Interviewer: How does a small protein grip a surface where acidic and basic side chains surround a modest greasy patch, beside loops with exposed backbone? That is the problem posed by this heavy-metal-associated domain-containing protein from Massilia.

The target sequence is: MIHQNLQLAGVLDAAGVAKITKALRAIDGVAEAVASDGASRVGIVYDSDSTSAQEIAAVLERAGYPLHDKPKSGGGCCGACGGSGH

The starting binder, a 63-residue minibinder, is: SEIEVLVPKSQAKAIRAYLKSQNVLYWIIRNEDNPDYVTIFIRPDGKRVTITIEGGKVTVKVD

Here is the predicted structure of the unmutated complex.
């Protein structure tokens, strides 16, 4: 089991705590989700074989409470981006 | 929009690995009524995702 604190972009109110706790606990492989009113961090315990931090971040974004970290999409470095290939 | 598909747990790991390899946004929700199944949600975000269900076997294709 992985224990992780996730930094949200915003601060939770009571409704947000209830919403994200319910949403996170619904994820297959999440054993625990803890959030507090007035906090901007969420504690989560999950099985890395059943879920991942990316899947958890997707659920939070869907709920309207995205993580503080800028989402990384498109995968690895593309050598064809032209940055060094004149 | 989101795609929602009910998948047996025995197939979920392979589908998860495929979606991860395709850089598709997805997440997997437990089914409390049927613990042998999970629901996979997919947000294609501009990609074409095709779901085929044949006799309980679920196939996912990303273009």
């Amino acid at each position: 089991m992985i224990h992780q604190n996730l930094q949200l972009a915003g601060v939770l109110d009571a409704a947000g705590v209830a919403k994200i706790t319910k949403a996170l606990r619904a994820i297959d492989g999440v054993a625990e989700a803890v959030a507090s009113d007035g906090a901007s961090r969420v504690g989560i315990v999950y099985d890395s074989d059943s879920t991942s931090a990316q899947e958890i971040a997707a659920v939070l974004e869907r709920a309207g409470y995205p993580l503080h970290d800028k989402p990384k999409s498109g995968g690895g470095c593309c050598g064809a981006c032209g940055g060094s290939g004149h | 929009s989101e795609i929602e598909v009910l998948v047996p747990k025995s197939q979920a790991k392979a589908i998860r690995a495929y979606l991860k390899s395709q850089n598709v946004l997805y997440w997997i929700i437990r089914n409390e009524d049927n613990p042998d199944y999970v629901t996979i949600f997919i947000r294609p975000d501009g990609k074409r995702v095709t779901i085929t269900i044949e006799g309980g076997k679920v196939t996912v294709k990303v273009d």

Designer: Every structure and binding effect here is computed from modelled interfaces, and none is measured. Each round makes substitutions in the incumbent, the best binder so far.

Interviewer: What is the net effect of changing Arg30 to Trp?

Designer: A large predicted loss. Arg30, in a binder loop, hydrogen-bonds to the backbone of target Arg25, Ile27 and Val30. Trp has far less capacity to donate hydrogen bonds, which may be why the variant finds no reliable placement.

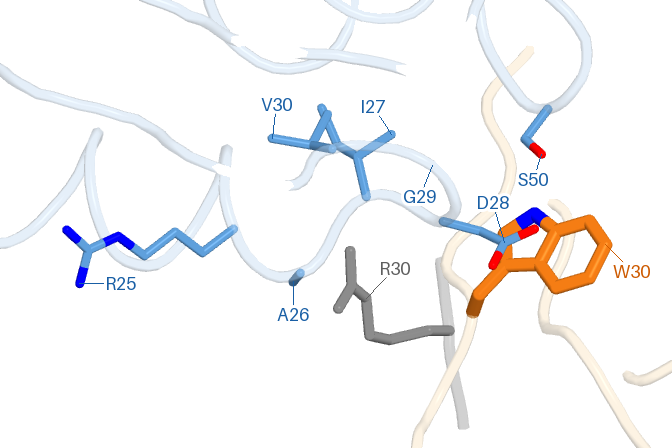
Arg30 to Trp, overlaid on the earlier pose near target Arg25 through Val30, with the old side chain gray, the new one orange and target residues blue. These views use one predicted model apiece and draw its polar contacts as dashes; the text follows the consensus of the predictions, so the two can differ.

Interviewer: Would Ile28 to Arg with Arg30 to Phe bind less well?

Designer: Yes, far less well in the prediction. Ile28, on the binder's second strand, pairs backbone to backbone with target Asp28. No dependable pose emerges. Phe cannot replace Arg30's side-chain bonds, though either substitution could contribute.

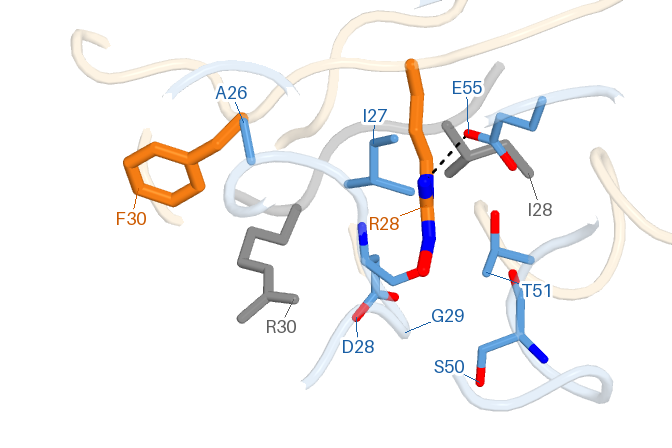
Ile28 to Arg and Arg30 to Phe, with target Ala26 through Gly29.

Interviewer: Does Arg16 to Ser enhance binding?

Designer: No, predicted binding falls sharply. From the binder's first helix, Arg16 reaches the backbone of target Asp49 and Thr51 and forms a salt bridge with Glu55. Ser is presumably too short for that job, and the docking becomes uncertain.

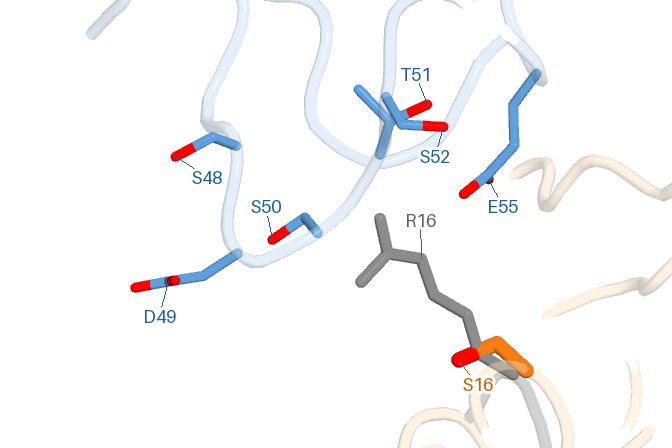
Arg16 to Ser, overlaid on the earlier pose near target Asp49, Thr51 and Glu55.

Interviewer: Does Asn23 to Glu with Arg30 to Glu leave binding intact?

Designer: No, the model has it badly impaired, with no settled pose. Binder loop residue Asn23 has no lasting target contact, so suspicion falls on Glu30, which would put negative charge near backbone oxygens and target Asp28.

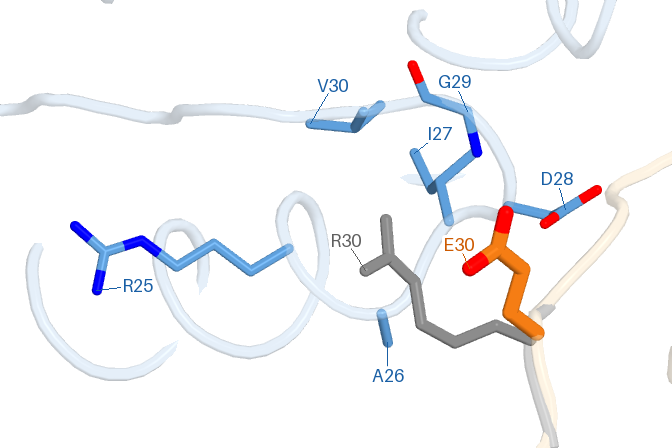
Arg30 to Glu, overlaid on the earlier pose near target Arg25 through Val30.

Interviewer: Could Leu25 to Trp with Ile28 to Leu weaken the interaction?

Designer: Unlikely; predicted binding stays similar. Trp25, in a binder loop, keeps Leu's contact with target Ala58 and reaches Gly74 and Gly75. Leu28 preserves the backbone pairing, and binder Lys9 gains a salt bridge to target Asp28. Small losses at binder Arg16 and Trp27 may offset this, and the incumbent stays.

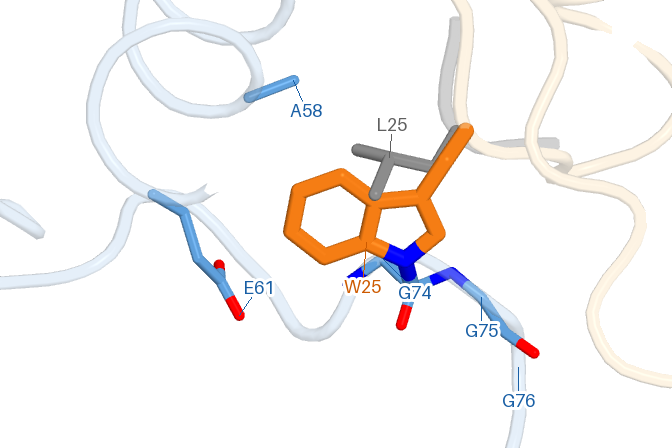
Leu25 to Trp, with target Ala58, Gly74 and Gly75.

Interviewer: What is the net effect of Glu2 to Leu with Trp27 to Tyr?

Designer: A predicted loss, without a trustworthy pose. Leu cannot make Glu2's salt bridge to target Arg62. Trp27, on the second strand, covers target Glu55, Ala58, Val59 and Arg62, and Tyr offers a smaller ring. Either could be responsible.

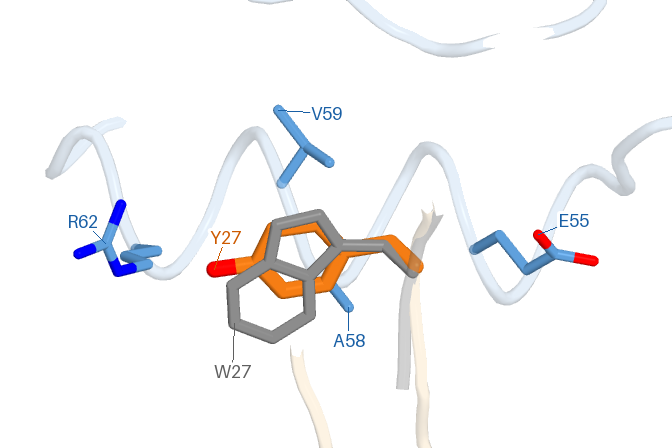
Trp27 to Tyr, with target Glu55, Ala58, Val59 and Arg62.

Interviewer: Would Tyr26 to Lys with Ile28 to Met bind less well?

Designer: Yes, much less well, by prediction. Tyr26, also on that strand, lies against target Glu55 and hydrogen-bonds to it. Lys might seem a natural partner for that acid, but the pair yields no credible pose, leaving the cause open.

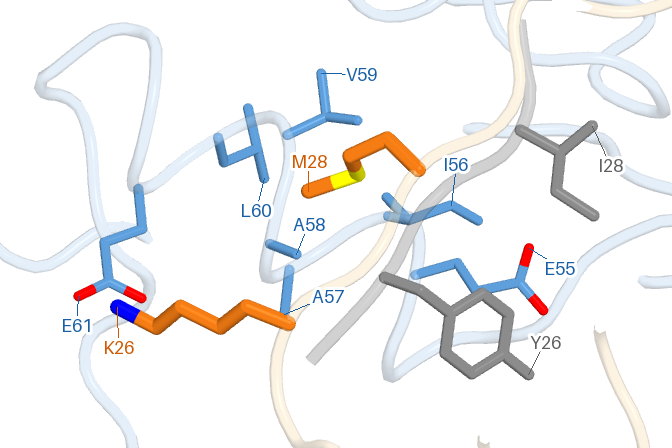
Tyr26 to Lys and Ile28 to Met, overlaid on the earlier pose near target Glu55 through Glu61.

Interviewer: Does Ser10 to Lys with Ile29 to Leu enhance binding?

Designer: Yes, predicted binding improves, and this becomes the incumbent. Helix position 10 has no stable target contact either way. Leu29, on the second strand, rests against target Ala26 and Ile27 as Ile did. Binder Arg16 and Trp27 even give up some contact, so the contacts don't explain the gain, and neither substitution can claim it alone.

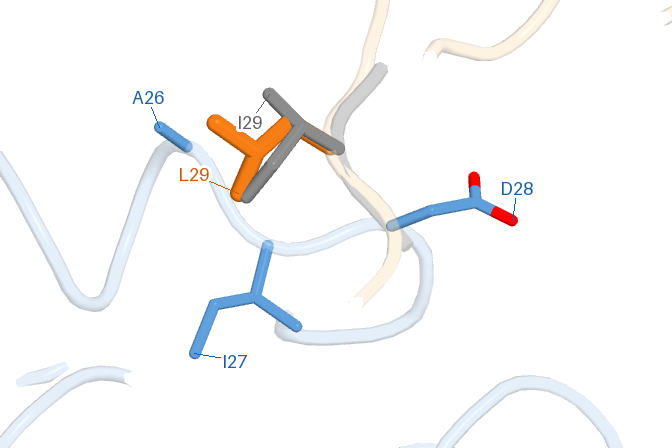
Ile29 to Leu, with target Ala26, Ile27 and Asp28.

Interviewer: Does Leu29 to Val leave binding intact?

Designer: No, it is predicted to impair it. Val still meets target Ala26 but loses Ile27, and binder Arg16 and Arg30 lose some packing. The shorter side chain probably underfills this hydrophobic spot.

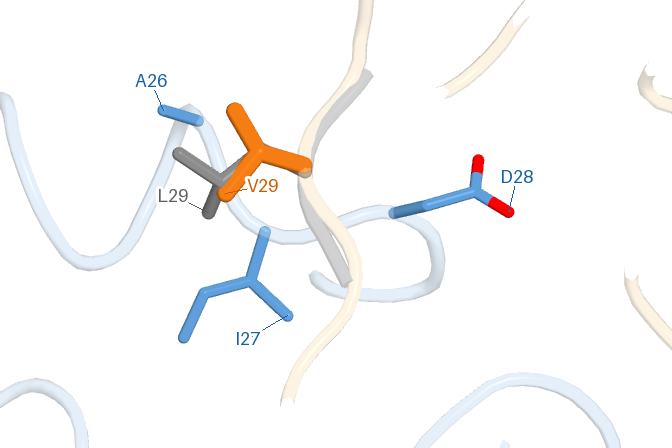
Leu29 to Val, with target Ala26, Ile27 and Asp28.

Interviewer: Could Lys13 to Asp with Leu29 to Val weaken the interaction?

Designer: Yes, the prediction is far weaker, and the pose is unresolved. Lys13, on the first helix, only grazes target Asp49. Since Val29 alone costs less, Asp13 seems to add harm, perhaps by setting acid against acid.

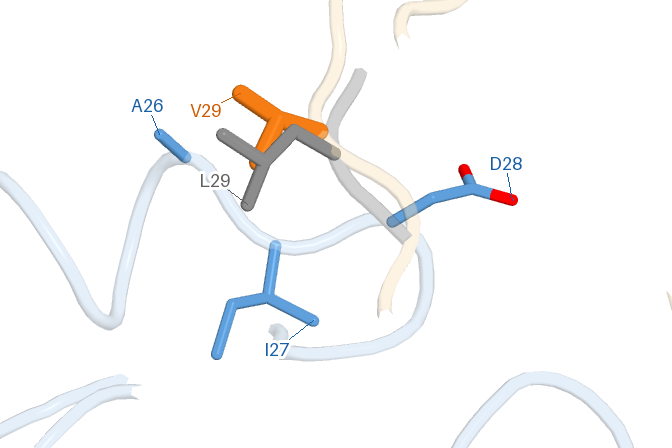
Leu29 to Val, with target Ala26, Ile27 and Asp28.

Interviewer: What is the net effect of Lys13 to His with Arg16 to Tyr?

Designer: A large computed loss, with no convincing placement. Both positions give up a dependable positive charge near target Asp49 and Glu55. Arg16 has more contacts to lose, but the effects aren't separated.

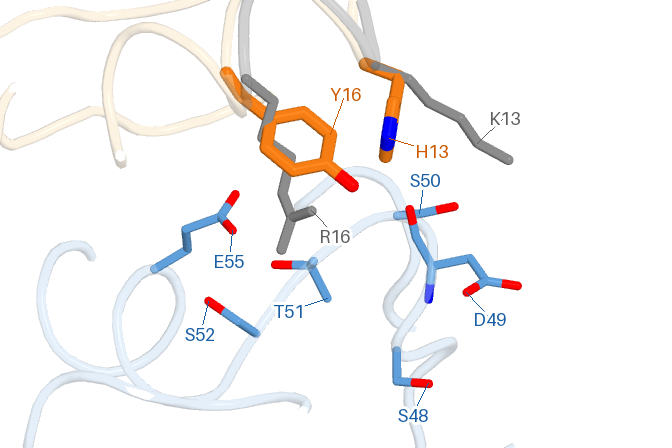
Lys13 to His and Arg16 to Tyr, overlaid on the earlier pose near target Asp49 through Ser52 and Glu55.

Interviewer: Would Lys13 to Glu with Leu25 to Lys bind less well?

Designer: Yes, it is expected to bind far less well. Glu13 again brings an acid toward target Asp49, while Lys25 puts a charge where Leu met target Ala58. Both are plausible costs, with no firm pose to decide between them.

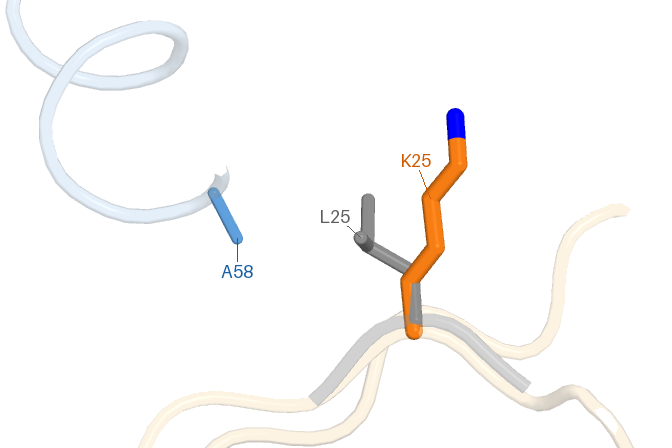
Leu25 to Lys, overlaid on the earlier pose near target Ala58.

Interviewer: Does Tyr26 to Asn enhance binding?

Designer: No, predicted binding drops steeply, and the pose is unreliable. The ring against target Glu55 is gone, but Asn is also a poor strand former, so the trouble may lie in the binder's own structure.

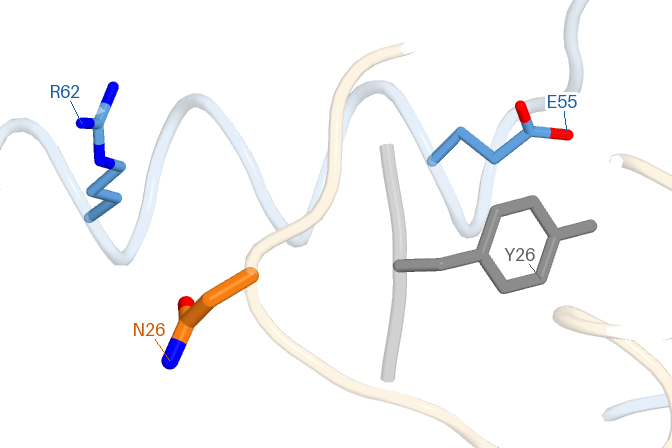
Tyr26 to Asn, overlaid on the earlier pose near target Glu55 and Arg62.

Interviewer: Does Lys13 to Leu leave binding intact?

Designer: Yes, essentially untouched in the model. Leu just brushes target Asp49 and Ser50, so positive charge here appears dispensable. The incumbent keeps Lys.

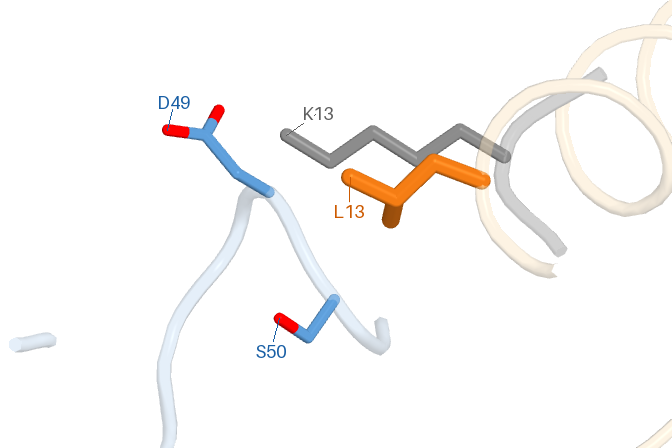
Lys13 to Leu, with target Asp49 and Ser50.

Interviewer: Could Leu29 to Glu with Arg30 to Lys weaken the interaction?

Designer: Yes, it likely weakens it greatly. Glu29 loses the modelled contact with target Ile27. Lys30 still bonds to the backbone of target Arg25 and Ala26, but no longer to Ile27 or Val30. Its lone amino group apparently cannot span the loop as Arg's broad guanidinium does.

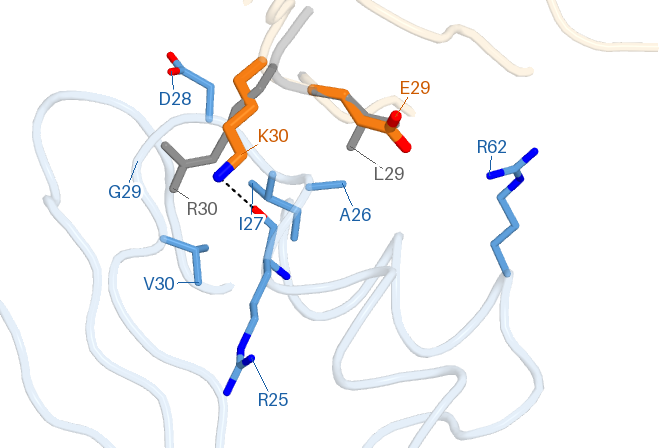
Leu29 to Glu and Arg30 to Lys, with target Arg25 through Val30 and Arg62.

Interviewer: What is the net effect of Leu29 to Glu alone?

Designer: A predicted loss, though smaller, suggesting that Lys30 carries its own cost. Glu29 gains a salt bridge with target Arg62 but, like Val, misses Ile27. The ion pair seems a poor trade for hydrophobic contact.

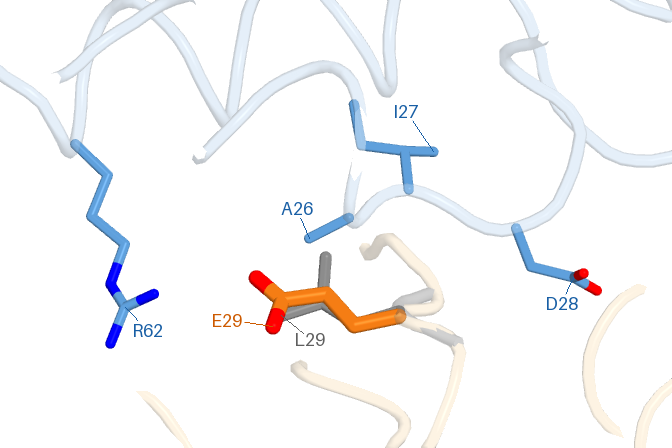
Leu29 to Glu, with target Ala26, Ile27 and Arg62.

Interviewer: Would Arg16 to Tyr with Tyr26 to Ala bind less well?

Designer: Yes, less well, as modelled. Tyr16 hydrogen-bonds to target Glu55 and the Ser50 backbone but cannot form the salt bridge, and Ala26 scarcely reaches Glu55. Binder Leu25 shifts from target Ala58 to Gln54 and Glu55, and binder Arg30 loses its bond to target Val30. The blame can't be divided.

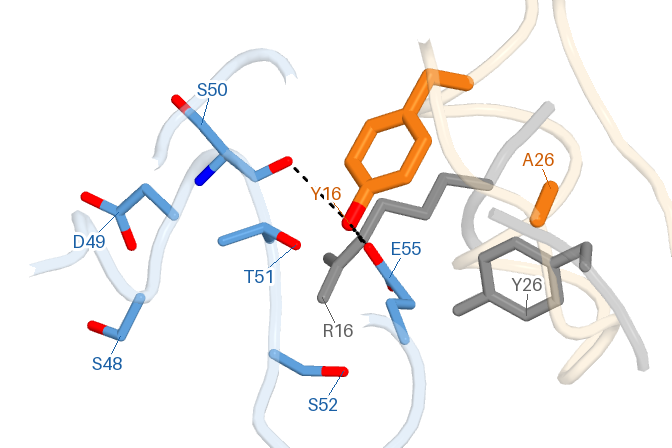
Arg16 to Tyr and Tyr26 to Ala, with target Asp49 through Ser52 and Glu55.

Interviewer: Does Tyr26 to Val with Ile53 to Arg enhance binding?

Designer: Yes, it is predicted to, giving a new incumbent. Val26 hardly contacts target Glu55, so Tyr's hydrogen bond looks dispensable. Arg53, on the fourth strand, makes no persistent target contact. Binder Lys20 gains a salt bridge to target Glu55 and Arg16 regains the Asp49 backbone, while Arg30 loses its bond to Ile27. Val and Tyr both favor strands more than Asn, Lys or Ala do, which may matter, but neither substitution is isolated.

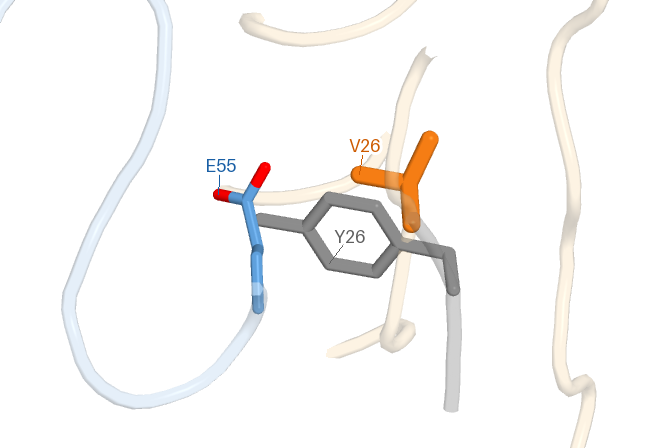
Tyr26 to Val, with target Glu55.

Interviewer: Does Glu2 to Asp leave binding intact?

Designer: Yes, and predicted binding improves, so it is carried forward. The shorter acid, in a binder loop, keeps the salt bridge to target Arg62. Binder Leu25 gains contact with target Glu55, while Lys20 loses its salt bridge there. The contacts offer no clear reason for the gain.

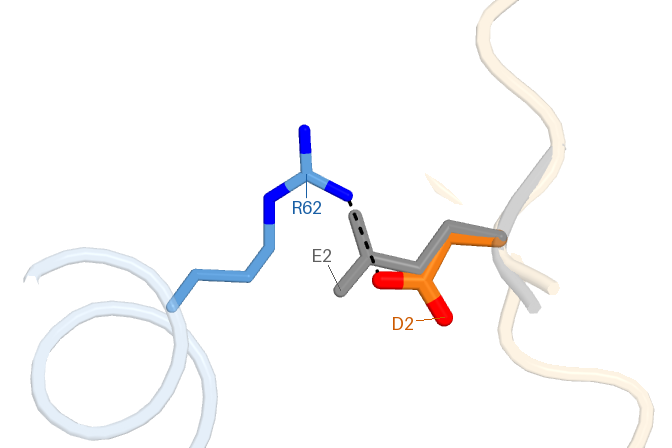
Glu2 to Asp beside target Arg62, with the earlier binder overlaid on the new pose.

Interviewer: Which design comes out best overall?

Designer: That one, with Asp2, Lys10, Val26, Leu29 and Arg53. It is predicted to bind far better than the start, with a confidently modelled interface.

Its sequence is: SDIEVLVPKKQAKAIRAYLKSQNVLVWILRNEDNPDYVTIFIRPDGKRVTITREGGKVTVKVD

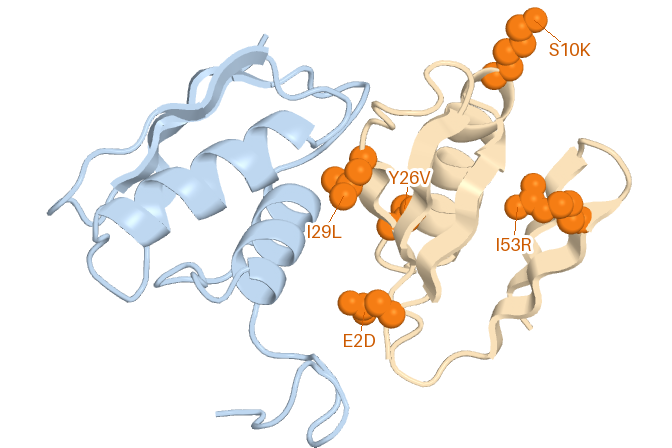
The final complex, with the target pale blue, the binder pale orange and side chains that differ from the start as orange spheres.

Interviewer: What does this target want from a binder?

Designer: The predictions favor Arg at binder positions 16 and 30, one bridging target Glu55 and the loop around Asp49, the other bonding to the backbone of target Arg25 and Val30. Between them, a binder strand lays Trp27 over target Ala58 and Val59, pairs its backbone at position 28 with target Asp28, and sets Leu29 against target Ala26 and Ile27. At the edges, they favor Asp at binder position 2 for target Arg62, a hydrophobic residue at 25 and a strand former at 26.

They disfavor replacing either arginine, shortening or charging position 29, and putting Asn at 26. Acids at 13 and a smaller ring at 27 also look unpromising, though those appear only alongside other substitutions.